The target was a DUF2018 domain-containing protein from Helicobacter, possibly a single domain of a larger chain. Its binding site combined two helical stretches, bearing both hydrophobic and acidic side chains, with an adjoining loop. The binder was a 116-residue nanobody, numbered sequentially rather than by an antibody convention. Every structure and effect on binding described here came from computation, not experiment.

Target sequence: MKQKIDDIELEELALEIIDMLGVALHFAGVKPENIQKAIDAYLEEIDTIDEDKPYGQKEMIEVIERLRTKKSFLFQ

Starting nanobody: EVQLVESGGGQVETGGSLRLSCQASGSTSGIVLEAWFRQRPGKEREFVATIIRVTRTITYGSSVKGRFTISRDNAKSTVYLQMNSLKPEDTAVYYCYAYTTSGTSWGQGTQVTVSS

A model of the two together, with the target as the first chain:
Amino acid sequence: MKQKIDDIELEELALEIIDMLGVALHFAGVKPENIQKAIDAYLEEIDTIDEDKPYGQKEMIEVIERLRTKKSFLFQ
Amino acid sequence: EVQLVESGGGQVETGGSLRLSCQASGSTSGIVLEAWFRQRPGKEREFVATIIRVTRTITYGSSVKGRFTISRDNAKSTVYLQMNSLKPEDTAVYYCYAYTTSGTSWGQGTQVTVSS
């Protein structure tokens, strides 16, 4: 079955990804009122990651740990 | 808000190559994913490729897979579409798309014409 992707499906995918990132940040200890700020900080931090280096679950966890160090005020 | 500007379009012979660029400006740190779409003459706009920043996941439309490559330069907030083995069927206006935490943005489009 041929899968067709349109801008509406990309929007839905993006929303799901952002929701799951928010859940991960919540369990990492981000204060409820700071979840959006932490999402923004995550997106900013990944801009500094070398495009040639591996980027998977381990590296995403490391990004969150860097936020805990650099932006401890976001966390409980 | 994010503004997107495409460049690199033009005319090329069948079998040739072109590289499109999409420069993002404004609040670019909020970009979640970027994509290329195209609109062929008389057709609806169709998906070409996407790159998801959060996961680095890349997906291609079936008609371009193996011939086109999407990539991103994070320092420049620029997305590229390397188009190889071009066919007349690839003739279209190519649009850059971004989904950000504050909404979506589309570029104005760049024309690609592949001659026989």

Each variant was made from, and compared with, the best design so far, termed the incumbent. All swaps were in the binder.

## Variant 1: positions 33 and 54

The Leu33Gly/Val54Ile variant's predicted binding fell far below that of the incumbent, the starting nanobody. In CDR1, Leu33 had rested against target Leu10 and Ala14, whereas glycine made no stable contact. In CDR2, Ile54 kept valine's contacts with target Ile17 and the Tyr55 backbone and added Leu43. Lost hydrophobic packing was a plausible cause, though neither swap was isolated.

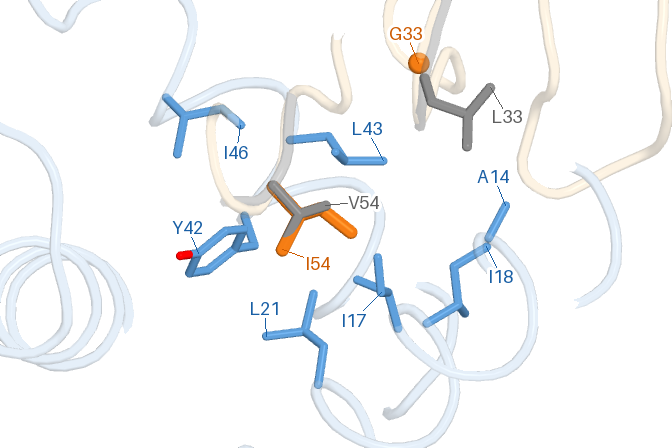
Val54Ile and Leu33Gly near target Ala14, Ile17 and Leu43, with old side chains gray, new ones orange and target residues blue. Only one of the repeated predictions is pictured each time, with dashes for its possible hydrogen bonds; some don't hold up in repeat predictions, and the text doesn't count them.

## Variant 2: positions 99 and 101

With Tyr99His and Thr101Tyr, both in CDR3, predicted affinity seemed lower than the incumbent's. Histidine preserved tyrosine's contacts with target Glu11, Ala14 and Leu15. Thr101 had only grazed the target, while Tyr101 lay against its Ile18, Gln36 and Asp40, hydrogen-bonding to the last. These added contacts did not explain the decline.

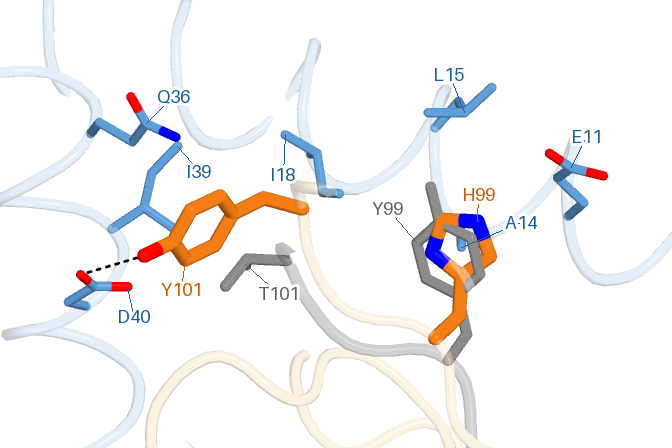
Tyr99His and Thr101Tyr with target Glu11, Ala14, Ile18 and Asp40.

## Variant 3: positions 56, 97 and 101

The Arg56Lys/Tyr97His/Thr101Tyr variant looked like a worse binder than the incumbent in the model. Arg56, in CDR2, had hydrogen-bonded to the backbone of target Asp50, Glu51 and Lys53 and leaned on Glu51 and Tyr55. Lysine, with fewer hydrogen-bond donors, retained only the Tyr55 contact. His97, in CDR3, kept target Asp7 but lost Leu10, and Tyr101 met target Ile18, Ile39 and Leu43.

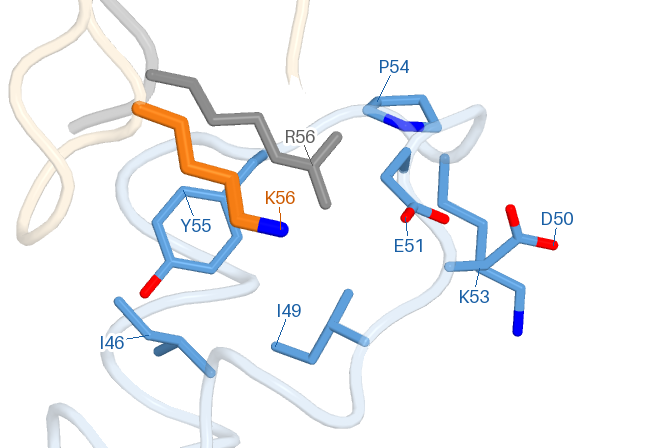
Arg56Lys beside target Asp50, Glu51, Lys53 and Tyr55.

## Variant 4: positions 53 and 54

Arg53Phe and Val54Phe came next, and they lowered predicted affinity relative to the incumbent. In CDR2, Arg53 had formed a salt bridge with target Asp47 and a hydrogen bond to the Leu43 backbone. Phenylalanine could supply neither and simply lay against target Ile46 and Asp47. Phe54 additionally reached target Leu21 and Tyr42, without rescuing the pair.

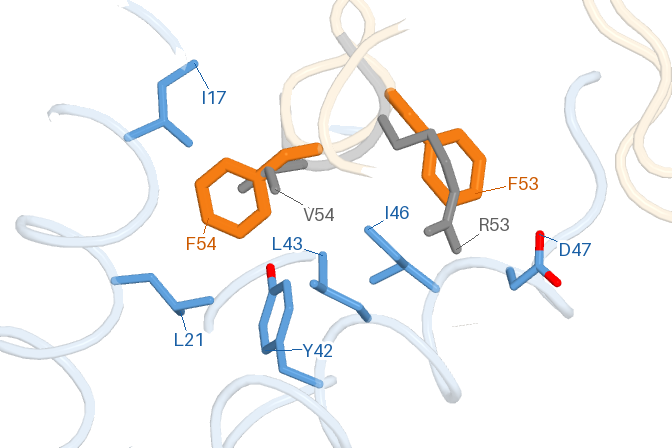
Val54Phe and Arg53Phe among target Ile17, Tyr42, Ile46 and Asp47.

## Variant 5: positions 53 and 99

For Arg53Val with Tyr99His, the computed change in binding was negligible. Val53 gave up the salt bridge and only brushed target Ile46 and Asp47, while His99 again kept tyrosine's contacts. The bridge thus appeared dispensable, perhaps offset by new packing of binder Val32 on target Ile17 and binder Thr101 on target Ile18. By inference, Tyr101 was the likelier liability in variant 2.

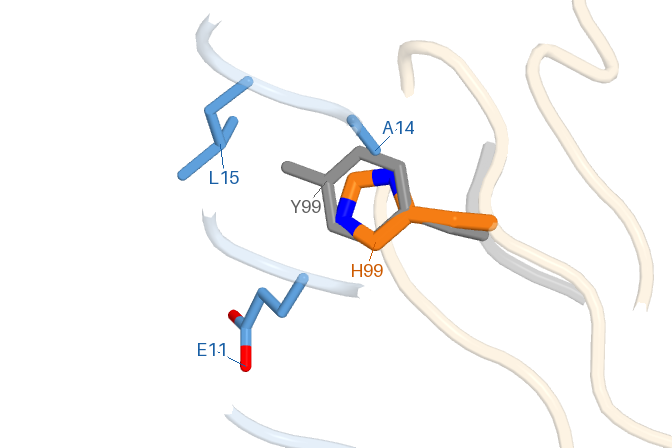
Tyr99His facing target Glu11, Ala14 and Leu15.

## Variant 6: positions 35 and 99

The Ala35Ile/Tyr99Arg variant showed a predicted loss in affinity. Ala35, in CDR1, had skimmed target Leu10, but isoleucine made no lasting contact. Arg99 formed a salt bridge with target Glu11 while abandoning Ala14 and Leu15, and binder Phe37 lost target Asp6 and Leu10. The charge pair apparently could not compensate for the lost packing.

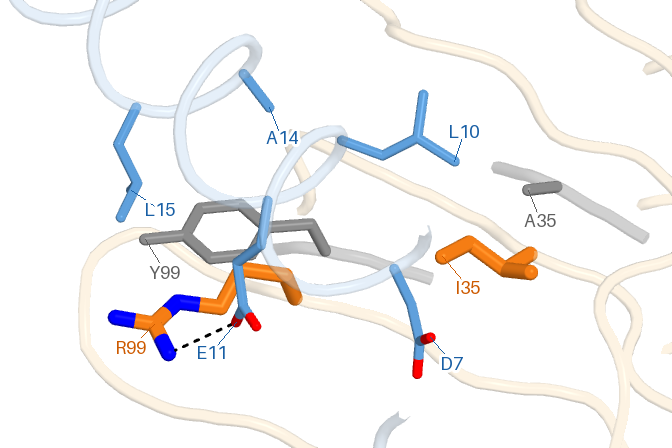
Tyr99Arg and Ala35Ile near target Leu10, Glu11, Ala14 and Leu15.

## Variant 7: positions 54 and 56

The Val54Met/Arg56Ile variant was predicted to underperform the incumbent in binding. Methionine extended beyond target Ile17 to Leu21, Tyr42 and Leu43, but the backbone hydrogen bond to Tyr55 disappeared. Ile56 touched only target Tyr55 and made none of arginine's hydrogen bonds. Both positions had loosened their hold on the target loop, which may have mattered jointly.

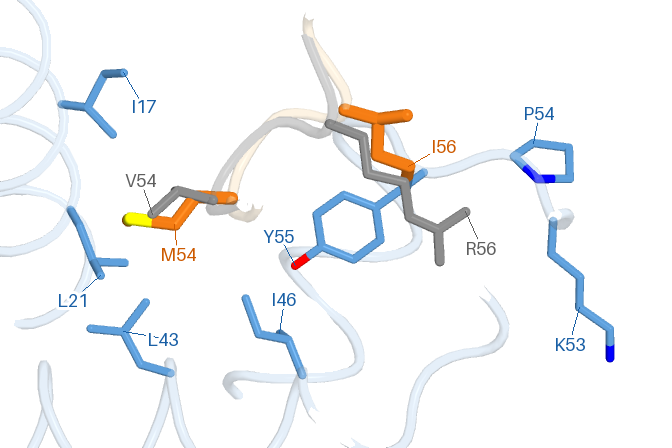
Val54Met and Arg56Ile with target Ile17, Leu21, Leu43 and Tyr55.

## Variant 8: positions 28 and 30

With Thr28His and Gly30Lys in CDR1, modelled affinity appeared higher, and this variant became the incumbent. Thr28 had lacked a stable contact, and Gly30 had merely grazed target Leu43. His28 now lightly touched target Asp47, and Lys30 brushed Asp40 and Leu43. Such faint contacts explained little, although added positive charge may have suited this acidic helix.

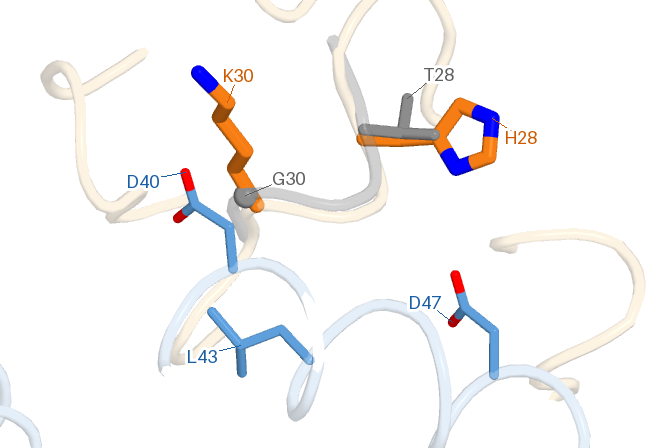
Gly30Lys and Thr28His near target Asp40, Leu43 and Asp47.

## Variant 9: positions 29 and 56

The Ser29His/Arg56Met variant looked neither better nor worse than the incumbent in predicted binding. In CDR1, histidine sat against target Glu44, as serine had. Met56 surrendered arginine's hydrogen bonds but lay on target Ile49 and Tyr55, suggesting that a long nonpolar side chain could partly substitute.

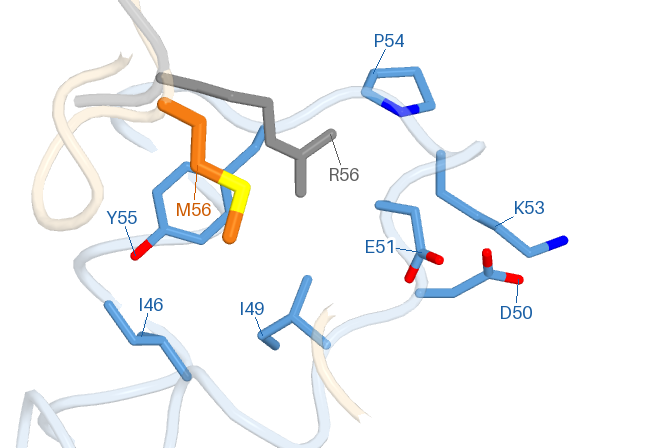
Arg56Met beside target Ile49, Glu51 and Tyr55.

## Variant 10: positions 56 and 99

The next pair was Arg56Val and Tyr99Leu, which lowered predicted affinity sharply. The short Val56 retained only target Tyr55, and Leu99 kept target Glu11 and Ala14 but lost Leu15. Binder Val54 also lost its backbone bond to target Tyr55. A new salt bridge from binder Lys30 to target Asp40 evidently did not offset these losses.

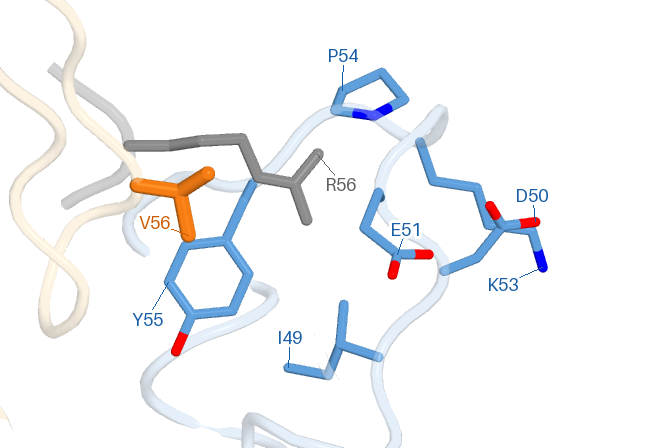
Arg56Val near target Glu51, Lys53 and Tyr55.

## Variant 11: positions 50 and 56

For Thr50Met with Arg56Trp, computed binding was essentially unchanged. Met50, in CDR2, added target Leu13 to threonine's contact with Leu10. Trp56 lacked arginine's hydrogen bonds but still covered target Glu51 and Tyr55. As with methionine, broad packing may have stood in for polar bonds.

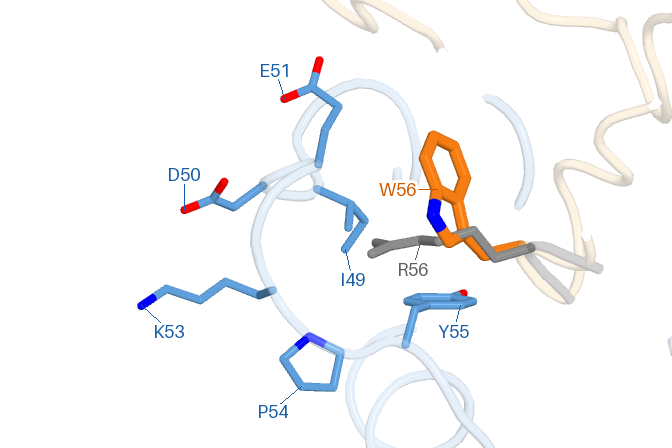
Arg56Trp alongside target Glu51 and Tyr55.

## Variant 12: positions 29 and 99

The Ser29Asp/Tyr99Gln variant gave no appreciable change in predicted affinity. Asp29 kept serine's contact with target Glu44 but brought like charges together, and Gln99 held target Glu11 and Ala14 without Leu15. Any cost may have been balanced by binder Lys30 forming a salt bridge with target Asp40.

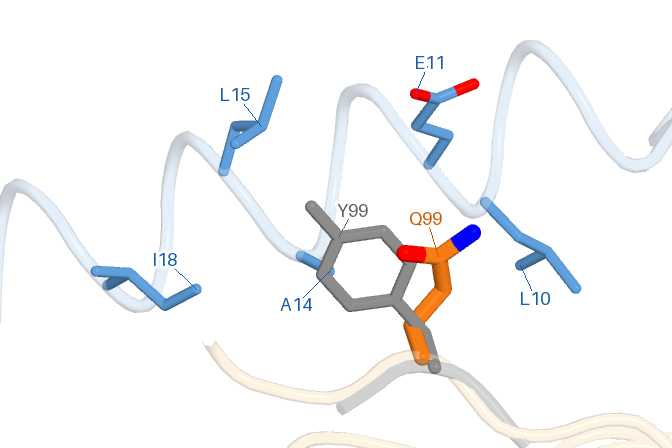
Tyr99Gln near target Glu11, Ala14 and Leu15.

## Variant 13: positions 29, 52 and 97

The Ser29His/Ile52Leu/Tyr97Val variant outperformed the incumbent in predicted binding and replaced it. His29 still met target Glu44, and Leu52, in CDR2, kept isoleucine's contacts with target Leu13 and Ile17. Val97 relinquished target Asp7 and Leu10. Elsewhere, binder Lys30, Val32 and Leu33 gained target Asp40, Ile17 and Leu13, respectively, while binder Tyr99 left target Ala14 and Leu15. Closer seating of CDR1 was a possible explanation, though no single swap could be credited.

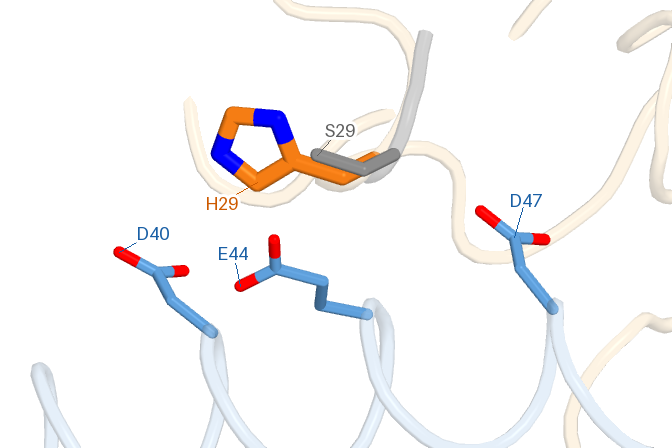
Ser29His with target Asp40, Glu44 and Asp47.

## Variant 14: positions 33, 50 and 52

With Leu33Val, Thr50Arg and Leu52Lys, predicted affinity seemed far below the incumbent's. Val33 retained target Ala14 but lost Leu10 and Leu13. Arg50 lay on target Leu10 and Leu13, and Lys52 on Leu13 and Ile17, neither with a salt bridge. Placing unpaired charges on a hydrophobic surface probably compounded the loss of leucine's packing.

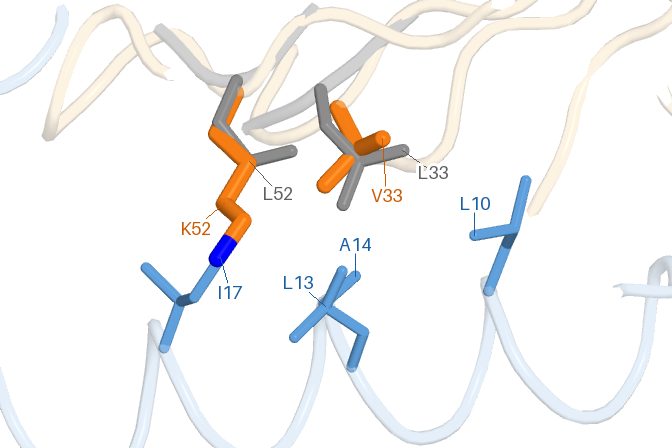
Leu33Val and Leu52Lys facing target Leu10, Leu13, Ala14 and Ile17.

## Variant 15: positions 54 and 99

The Val54Ile/Tyr99Val variant looked like a weaker binder than the incumbent in the prediction. Ile54 added target Tyr42 and Leu43, while Val99 exchanged target Leu10 for Ala14 and kept Glu11. The three CDR1 contacts gained in variant 13 vanished, suggesting that the swaps had disturbed that loop's seating.

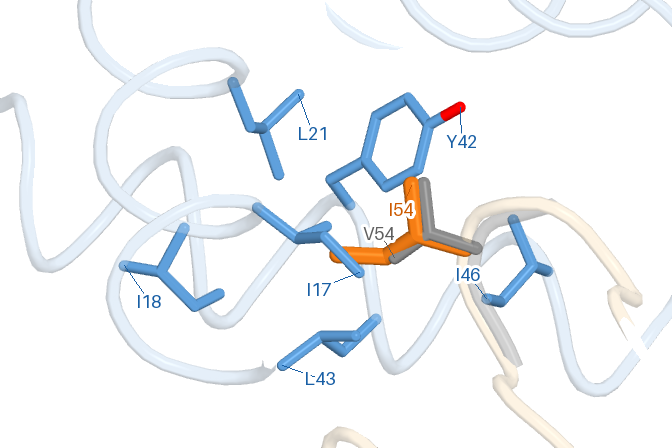
Val54Ile among target Ile17, Tyr42 and Leu43.

## Variant 16: positions 29, 54 and 99

His29Trp, Val54Leu and Tyr99Leu were then combined, and expected affinity dropped steeply. Trp29 remained on target Glu44, and Leu99 kept only target Glu11. Leu54 added target Ile18, Tyr42 and Leu43 but lost the backbone bond to Tyr55. Binder Val32 and Leu33 both shed hydrophobic contacts, so extra bulk may again have displaced CDR1.

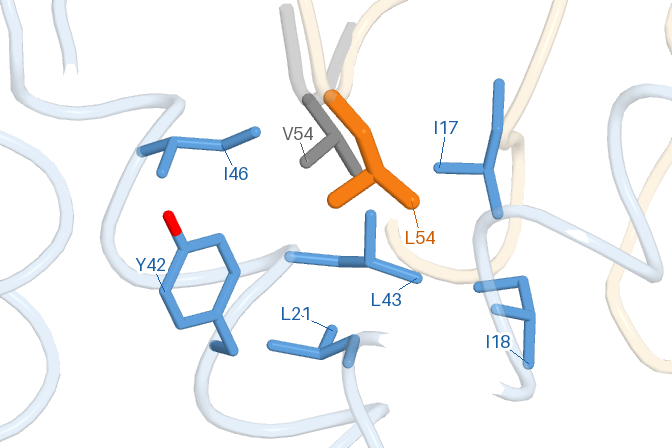
Val54Leu with target Ile17, Ile18, Tyr42 and Leu43.

## Variant 17: positions 29, 99 and 101

For His29Leu, Tyr99Ile and Thr101Tyr, the computed change in binding was a large decrease. Leu29 stayed against target Glu44, and Ile99 added target Ala14. Tyr101 preserved the contact with target Ile18 and hydrogen bond to Asp40 that threonine by now made, and added a bond to Gln36. However, binder Lys30, Leu33 and Arg56 lost target Asp40, Leu13 and Glu51, respectively, so local gains may have come at the expense of overall fit.

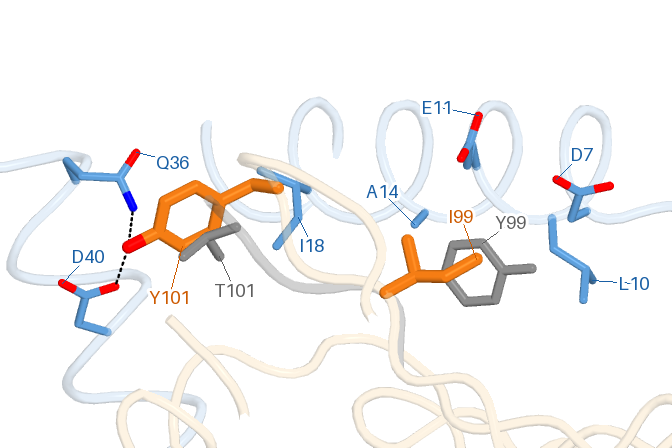
Thr101Tyr and Tyr99Ile near target Leu10, Glu11, Gln36 and Asp40.

## Variant 18: positions 52 and 53

The Leu52Ile/Arg53Lys variant yielded a predicted gain in affinity and became the incumbent. Ile52 restored the starting residue, keeping target Ile17 but losing Leu13. Lys53 preserved arginine's salt bridge to target Asp47 and hydrogen bond to the Leu43 backbone, while extending its packing from Ile46 to Leu43 and Asp47. The slimmer side chain may have fitted this helix better, although the swaps were not separated.

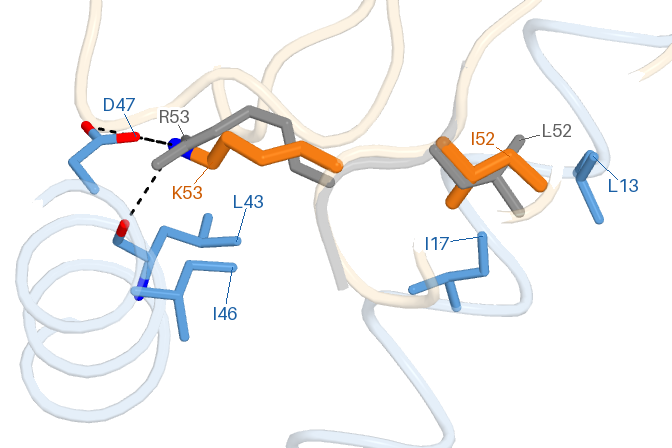
Arg53Lys and Leu52Ile with target Ile17, Leu43, Ile46 and Asp47.

## The resulting design

Variant 18 was the best design overall, with a confidently modelled interface and far better predicted binding than the starting nanobody. It carried Thr28His, Ser29His, Gly30Lys, Arg53Lys and Tyr97Val.

Final nanobody: EVQLVESGGGQVETGGSLRLSCQASGSHHKIVLEAWFRQRPGKEREFVATIIKVTRTITYGSSVKGRFTISRDNAKSTVYLQMNSLKPEDTAVYYCVAYTTSGTSWGQGTQVTVSS

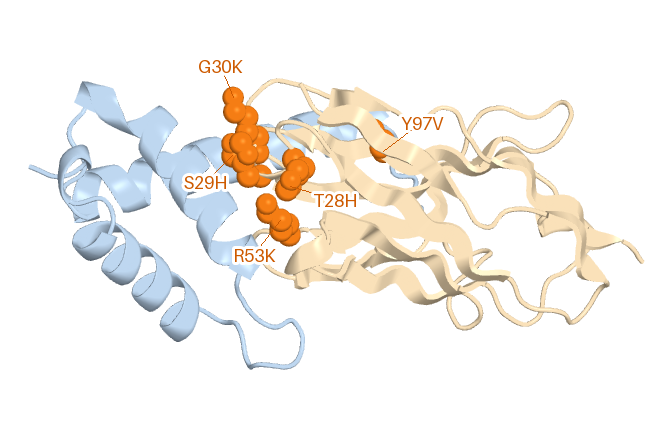
The final complex, with the target pale blue, the binder pale orange and side chains that differ from the start as orange spheres.

## What the target favored

The predictions favored hydrophobic cover for target Leu10, Leu13, Ala14, Ile17 and Ile18, supplied chiefly by binder Val32, Leu33, Ile52 and Val54, with framework Phe37 and Phe47 on target Leu10. Around this core they favored positive charge: binder Lys30 paired with target Asp40, binder Lys53 and Arg72 with target Asp47, and binder Arg45 with target Asp7.

At binder position 56, arginine gripped the target loop's backbone, and methionine or tryptophan appeared tolerable, whereas variants with lysine, isoleucine or valine fared worse. Binder position 99, facing target Glu11, suited tyrosine and sometimes accepted histidine or glutamine. A small threonine at binder position 101 sufficed for target Ile18 and Asp40.

Because swaps always came in groups, the cautions remained inferences. The predictions disfavored shortening binder Leu33, enlarging Val54, placing charges at positions 50 and 52, using arginine or branched aliphatic residues at 99, and introducing tyrosine at 101. Additional contacts at one position often accompanied weaker predicted binding, so the fit of the whole interface appeared to matter more.